# A nanobody at the surface of an MmcB-related protein

The target is a DNA repair protein MmcB-related protein from Alphaproteobacteria: MSATPLLTLSLSPVDGPRPETTRRITRGVARLMVDLGHAPLVEVALPNGRRADVMALGPRGEIVICEVKSSLEDYRCDRKWGDYAPFCDRFYFAVSTGFPHTVLPDEVGLIVADDFGGAILRDSGPQPLAPARRKALTIAFARLAAFRRPF

The starting binder is a 124-residue nanobody: QVQLQESGGGLVQAGGSLRLSCAASGRTSSINDMGWFRQAPGKEREFVATVTWSSGRTVYADFVKGRFTLSRDNAKNMVYLQMNSLKPEDTAVYYCGAGVGSGYSGFTDYKWYWGQGTQVTVSS

Computed backbone of the complex, before any changes:
């Protein structure tokens, strides 16, 4: 599936600041992940050049990616959201509480969020990672999390 | 096996108020979220307000904008929706829902379970 030989997550700083609305939704999604027992990282650079808005690791190794769509234009400009599939067991769009949900593909999970929290409105059918790939991504996730801590 | 029972619906004049109640029973220990959704005739069910059970965090749809307040009683597995400043466009069947994930993740096979619904009708 993925052509990249690297199963590591980049330590390089991600480009540019996010719009404030995207940061607010991202915070709500991260809080939801924590509430549901998943440990989140935000703005994760993936080996294929994409940047996951939220990547979360579950207590049994399930990997979830959430892509924040703060506006209809944001969704229309991003034609490559399927590129996240090699890096997660479940994929969700995360949208604001005012976003028109019907424009999103039915086969993708849906989260609604604001700055304070979120809710899963539609489950993502699982596409389980192969065990070896899950292990490699789990290690990369843990290393990224550890290297990001300030002193 | 979560069962949900709504109450409190009815007919009210525009500008009025209603308070909806919902009791959860059965396998309530698996509930991650509770909340309210609504469905008007010929429309899809839409999110109104939810609370995450572990944290108490709430999320509200934009169209309720401070008019509705969700509250909960954890000991009784109940949620309440106080609906103020009601408008004719709030007319719908209101469903109490419980979001349930399986296993350790709270995420696996996440599914909403619904009550039978309670009718809210707002006349002008």
């Amino acid at each position: 599936m993925s052509a990249t030989p690297l199963l590591t997550l980049s330590l390089s700083p991600v480009d540019g600041p996010r719009p404030e609305t995207t940061r607010r939704i991202t915070r709500g999604v991260a809080r939801l992940m924590v509430d549901l027992g998943h440990a989140p990282l935000v703005e994760v650079a993936l080996p294929n050049g994409r940047r996951a808005d939220v990547m979360a690791l579950g207590p049994r190794g399930e990997i979830v990616i959430c892509e924040v769509k703060s506006s209809l234009e944001d969704y229309r400009c991003d034609r490559k959201w399927g590129d996240y599939a090699p890096f997660c067991d479940r994929f969700y769009f995360a949208v604001s509480t005012g976003f028109p949900h019907t424009v999103l593909p039915d086969e993708v999970g849906l989260i609604v969020a604001d700055d304070f929290g979120g809710a899963i409105l539609r489950d993502s059918g699982p596409q389980p990672l192969a065990p070896a790939r899950r292990k490699a991504l789990t290690i990369a996730f843990a290393r990224l999390a550890a290297f990001r801590r300030p002193f | 096996q979560v069962q949900l029972q709504e109450s409190g619906g009815g007919l009210v004049q525009a500008g009025g108020s209603l308070r909806l109640s919902c009791a959860a029973s059965g396998r309530t220990s698996s509930i991650n979220d509770m909340g309210w959704f609504r469905q008007a005739p010929g429309k899809e069910r839409e999110f109104v307000a939810t609370v995450t059970w572990s944290s108490g965090r709430t999320v509200y749809a934009d169209f309720v904008k401070g008019r509705f307040t969700l509250s909960r009683d954890n000991a009784k597995n109940m949620v309440y929706l106080q609906m103020n400043s009601l408008k004719p466009e709030d007319t719908a069947v209101y469903y109490c829902g419980a979001g349930v994930g399986s296993g350790y993740s709270g995420f696996t096979d996440y599914k909403w379970y619904w009550g039978q619904g309670t009718q809210v009708t707002v006349s002008s």

The site combines a target helix carrying R31, D35 and L36, a strand running from G117 to L121, and a neighbouring patch around R60, E62 and R90. The binder's CDR2 meets the helix, its framework residues F37 and F47 lie against the strand, and CDR3 reaches across to the patch.

Numbering is sequential along each chain and follows no antibody scheme. All structures and binding outcomes here are computed rather than measured. Each variant is compared with its parent sequence, the best design up to that point.

## CDR2 and the target helix

The first variant combines R57N and Y110Q. Binder R57 forms a salt bridge with target D35 while lying against the like-charged R31, and binder Y110 rests on target I120 and D123. Following these replacements, the binder is predicted to bind far more weakly. It cannot be placed reliably on the target. Losing the charge pair, the aromatic surface or both could be responsible.

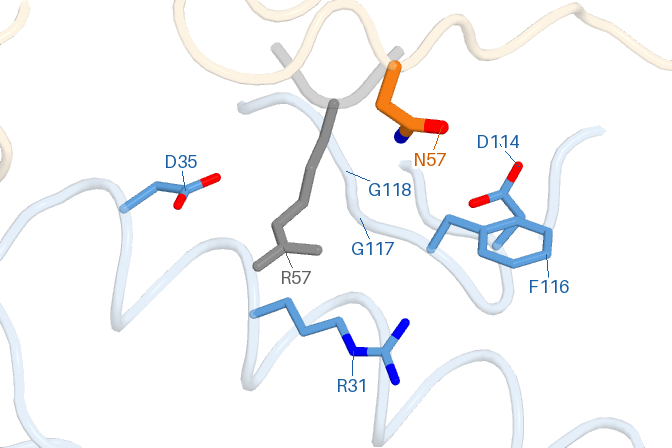
R57N near target R31, D35 and F116, with the old side chain gray, the new one orange and target residues blue. Dashes in these pictures mark polar contacts in a single prediction; the discussion ignores those that don't recur across predictions.

Next come N32D and T52D, at positions that touch target L36 and D35, respectively. The binder bearing them is expected to engage the target much less tightly than the parent sequence does. No dependable complex emerges, but adding carboxylates near target D35 plausibly causes repulsion.

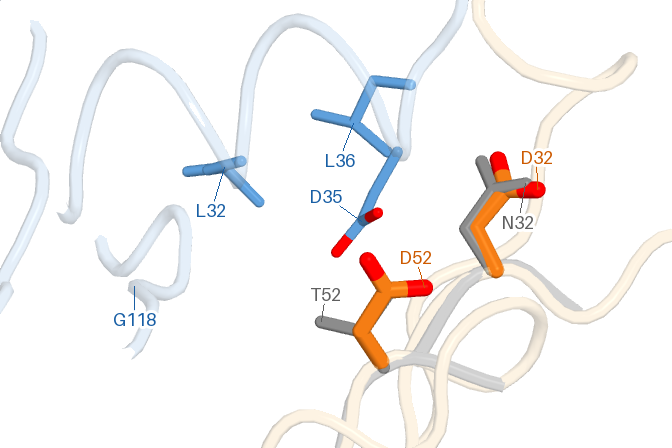
N32D and T52D, overlaid on the parent complex, beside target L32, D35 and L36.

## The CDR3 tip and the helix edge

F107Y adds a hydroxyl to a ring that sits among target M33, L36, H38, V64, Y92 and I120. The computed consequence for complex formation is a large loss. Of those target partners, the tyrosine keeps only L36 and I120, and new hydrogen bonds from binder R57 and W112 to the target backbone do not compensate. This largely nonpolar pocket probably accommodates the hydroxyl poorly.

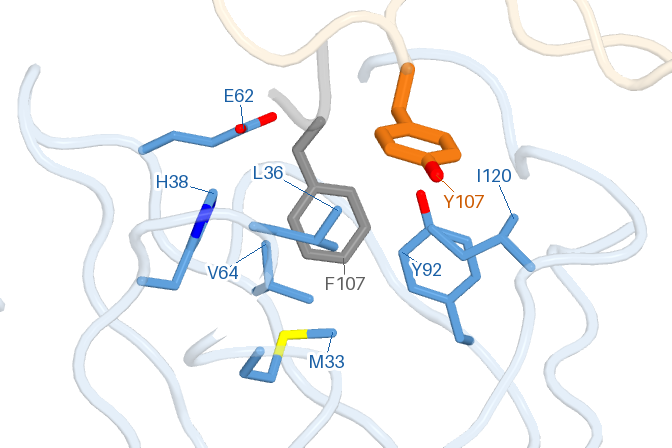
F107Y among target M33, L36, H38, V64, Y92 and I120.

F107D replaces the same ring, while T108Y changes a neighbour that only grazes target E62 and R90. With both in place, predicted binding is far weaker, and the binder's position is uncertain. A charge would likely be costly in the phenylalanine's pocket, though the bulky tyrosine may contribute.

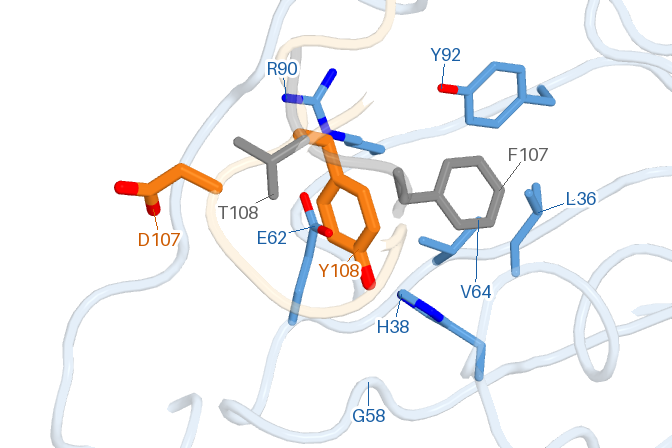
F107D and T108Y, overlaid on the parent complex, with target L36, E62, R90 and Y92.

R57L removes the arginine paired with target D35, and S105R enlarges a serine lightly touching the target around H38 and E62. This variant is modelled as holding the target much less tightly than its parent. Its contacts cannot be trusted, but leucine cannot form a salt bridge, and an arginine added elsewhere is apparently no substitute.

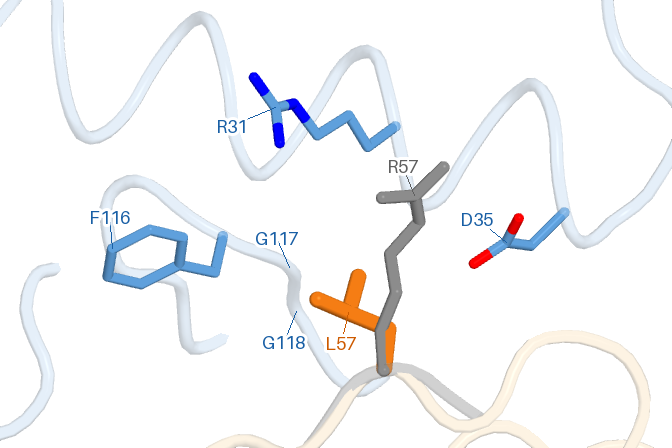
R57L, overlaid on the parent complex, near target R31, D35 and F116.

## The CDR3 base and the contacts around target D35

G99L adds a side chain where the binder has no stable target contact, and D109T removes a salt bridge to target R90. The predicted effect on complex formation is a large gain, and this becomes the parent sequence.

The new residues make only glancing contacts, L99 with target I120 and T109 with target R90 and D123. Elsewhere, binder D62 gains a backbone hydrogen bond with target T97, and binder F107 leaves target M33 and meets E62 and D89. Binder N32 and Y104 lose their packing. The direct contacts hardly explain the gain. CDR3 may be settling into a different shape, and neither replacement can be credited alone.

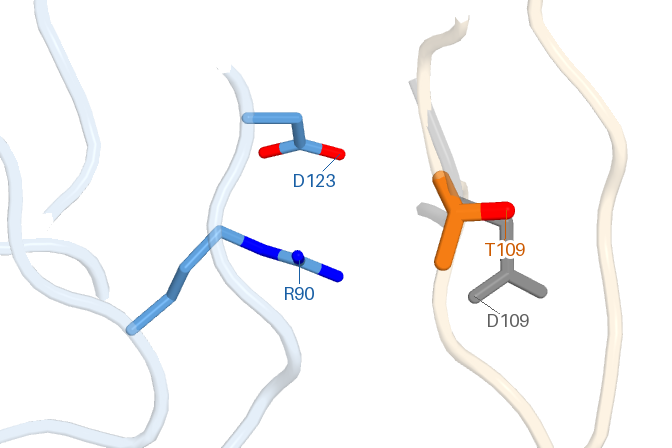
D109T beside target R90 and D123.

T52S removes a methyl group from a residue lying against target D35. Following this replacement, the binder is predicted to bind more strongly, so S52 is carried forward. The serine keeps the contact and adds a hydrogen bond to target D35, perhaps because its hydroxyl can turn more freely. Binder N32 regains target L36, and binder T108 trades a hydrogen bond to target R60 for a backbone one to target E62.

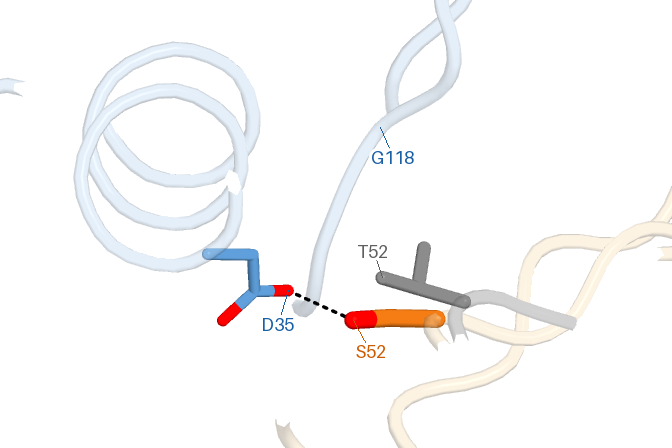
T52S beside target D35 and G118.

## Along the target strand and its flanks

L99M changes the leucine that skims target I120. The binder bearing it is expected to engage about as tightly as the parent sequence, which is retained. Methionine lies more fully against target I120, but a salt bridge that the parent makes between binder K65 and target D114 disappears, so the effects may cancel.

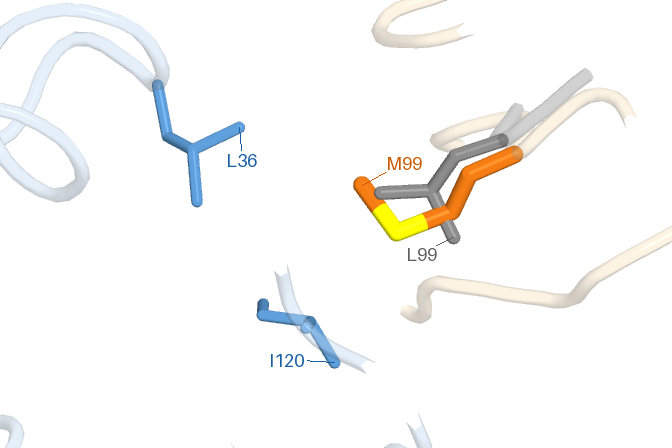
L99M with target L36 and I120.

R57W and Y110I replace the arginine bridging to target D35 and the tyrosine now resting on target L36, I120 and D123. The computed result is a large loss of binding, with no reliable arrangement of the two proteins. Hydrophobic bulk seems unable to stand in for at least one of the original side chains.

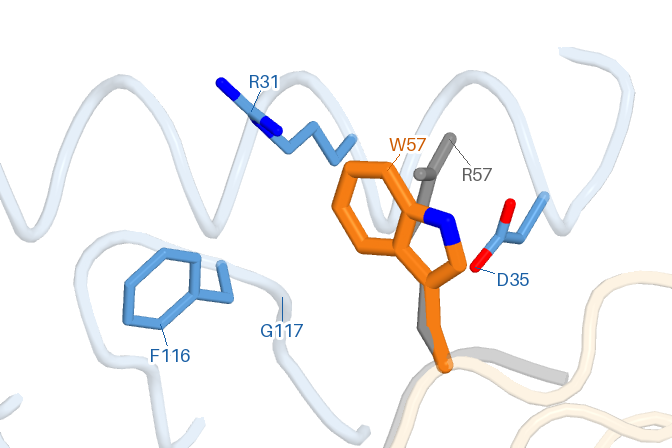
R57W, overlaid on the parent complex, near target R31, D35, F116 and G117.

T109N alters a residue in light contact with target R90 and D123, while W112V removes a hydrogen bond to the backbone of target I120. After these replacements, predicted binding is far weaker. The complex is too uncertain to read. Valine lacks the indole's hydrogen-bond donor, which could explain part of the loss, but the asparagine may matter too.

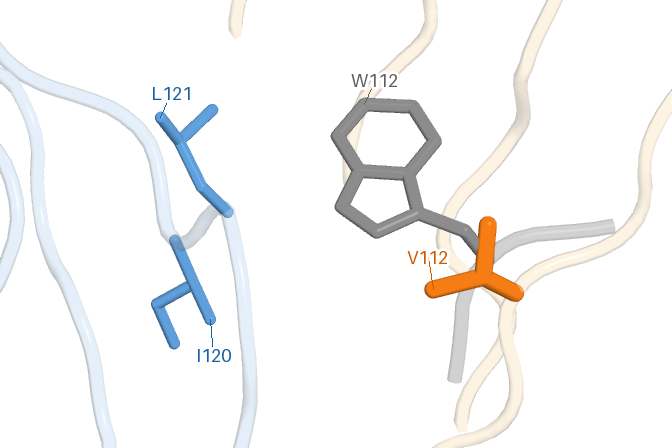
W112V, overlaid on the parent complex, beside target I120 and L121.

R57N, at the salt bridge to target D35, is now paired with F107L. In this parent the phenylalanine lies against target E62, D89, P126 and P128, away from its original pocket. The variant is modelled as engaging much less tightly than the parent and has no well-defined placement. The missing charge and the missing ring are both plausible causes.

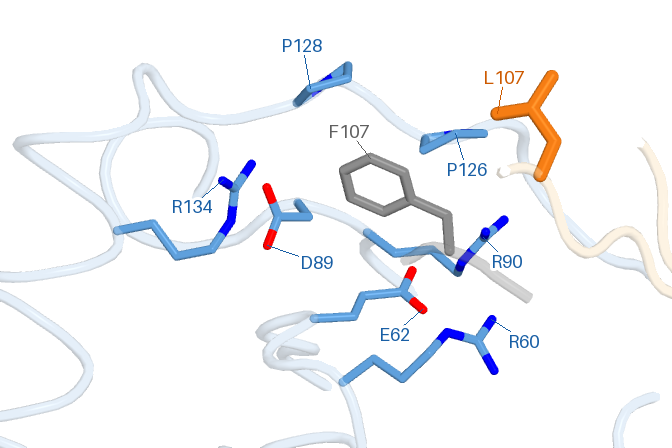
F107L, overlaid on the parent complex, among target E62, D89, P126 and P128.

L99V shortens the side chain at the edge of target I120. The predicted consequence for complex formation is a loss. Valine brushes that residue much as leucine does, so the contacts offer no explanation. Branching close to the backbone may suit the base of CDR3 less well.

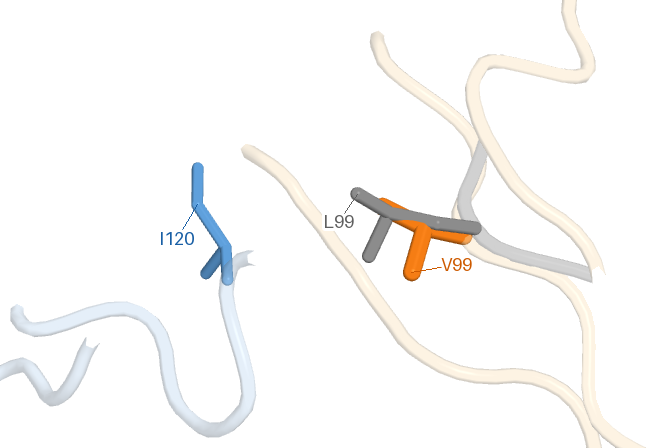
L99V beside target I120.

L99H and G103S change residues that just reach target I120 and R60, respectively. Following both, the binder is predicted to bind about as strongly as before, and the parent stays. Histidine rests on target I120 and serine hydrogen-bonds to target R60. These additions may be offset at binder Y110, which loses its contact with target L36 and its backbone hydrogen bond to target D123.

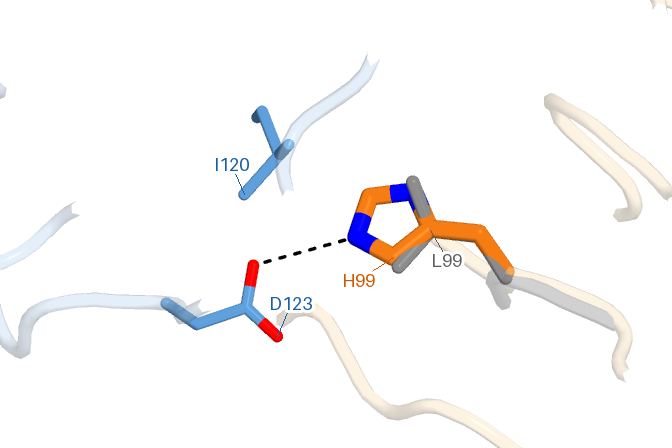
L99H with target I120 and D123.

W112S, made alone, replaces the tryptophan that hydrogen-bonds to the backbone of target I120. The binder bearing it is expected to engage less tightly than the parent sequence. Serine makes no lasting target contact, and binder K65 loses its bridge to target D114, although binder L99 sits more closely on target I120. The indole's reach to the strand backbone therefore appears useful.

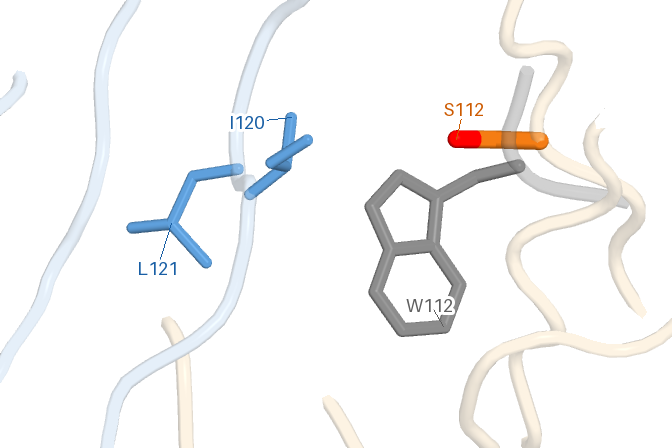
W112S beside target I120 and L121.

## The patch around target R60

S52T restores threonine where serine hydrogen-bonds to target D35, and G106T adds a side chain where glycine grazes target R60 and E62. The computed effect on binding is essentially nil, and neither is kept. Binder T106 lies against target G61 and E62, and binder S105 and T108 gain hydrogen bonds to target R60. Meanwhile, binder positions 52 and 54 lose theirs to target D35. Since serine outperforms threonine at 52 in isolation, a benefit from T106 may be masking the cost of the reversion.

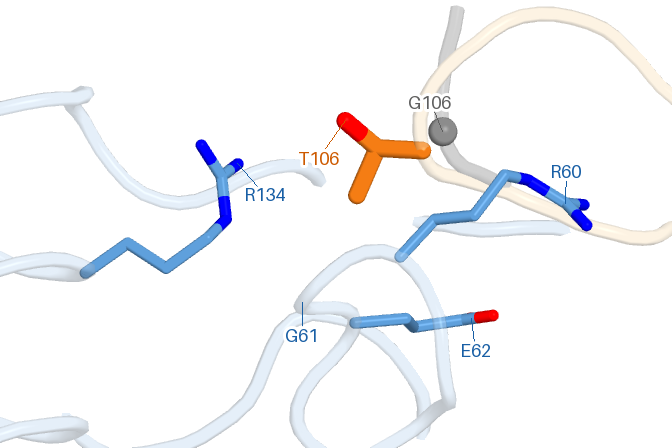
G106T among target R60, G61, E62 and R134.

D33Q changes an aspartate in faint contact with target G118 and A119, and G106I replaces the glycine near target R60 and E62. Following these replacements, the binder is predicted to bind more strongly, and both are kept. Binder Q33 hydrogen-bonds to the backbone of target G118 and I120 and rests on A119. Binder I106 lies against target R60, E62 and R134, presumably using the nonpolar stems of those charged side chains. Binder K65, L99 and S105 also gain contacts. Either replacement could account for the improvement, and their shares are unresolved.

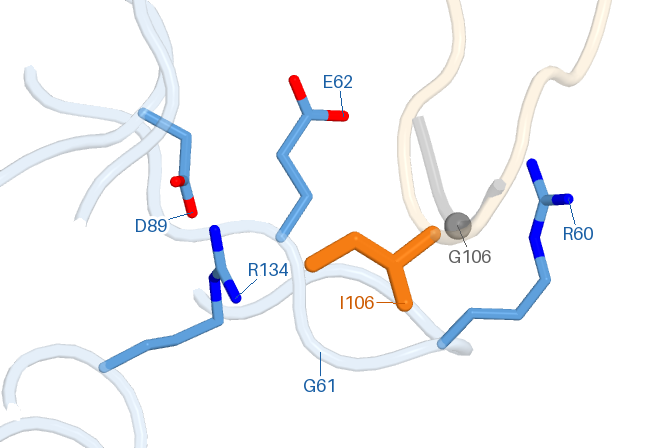
G106I among target R60, E62, D89 and R134.

## The whole interface

The best design carries D33Q, T52S, G99L, G106I and D109T. It is predicted to bind far better than the starting binder, with a confidently modelled interface.

Its sequence is: QVQLQESGGGLVQAGGSLRLSCAASGRTSSINQMGWFRQAPGKEREFVATVSWSSGRTVYADFVKGRFTLSRDNAKNMVYLQMNSLKPEDTAVYYCGALVGSGYSIFTTYKWYWGQGTQVTVSS

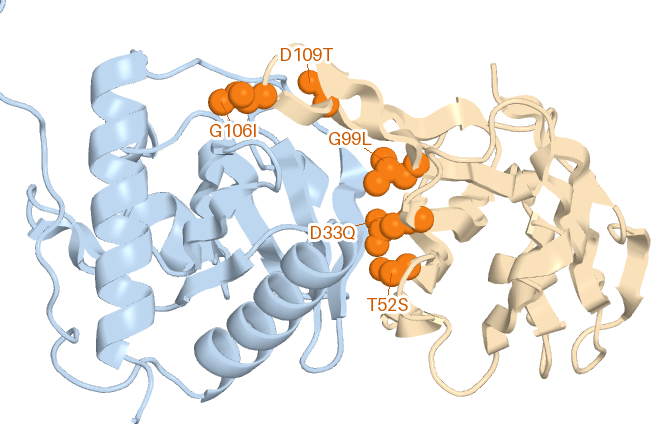
The final complex, with the target pale blue, the binder pale orange and the side chains that differ from the start as orange spheres.

At the target helix, the predictions favor a polar set of partners for D35: binder R57 for the salt bridge, and small hydroxyl side chains at 52, 54 and 55. Every variant lacking R57 fares much worse, although each carries a second replacement.

Along the target strand, they favor hydrogen-bond donors long enough to reach its backbone, as binder Q33 and W112 do, beside the aromatic packing of binder F37, F47 and Y110. Leucine and methionine serve about equally at binder position 99.

At the patch around target R60 and E62, the favored binder keeps phenylalanine at 107, with isoleucine at 106 and threonine at 109. The gains involving Q33 and I106, and L99 and T109, are established only as pairs.

The predictions argue against adding acidic residues together at binder positions 32 and 52, putting a hydroxyl on the ring at 107, using valine at 99 or shrinking W112. They also caution against judging a replacement by its own contacts, since an added contact can leave modelled binding unchanged, and the largest gain comes in a variant that gives up a salt bridge.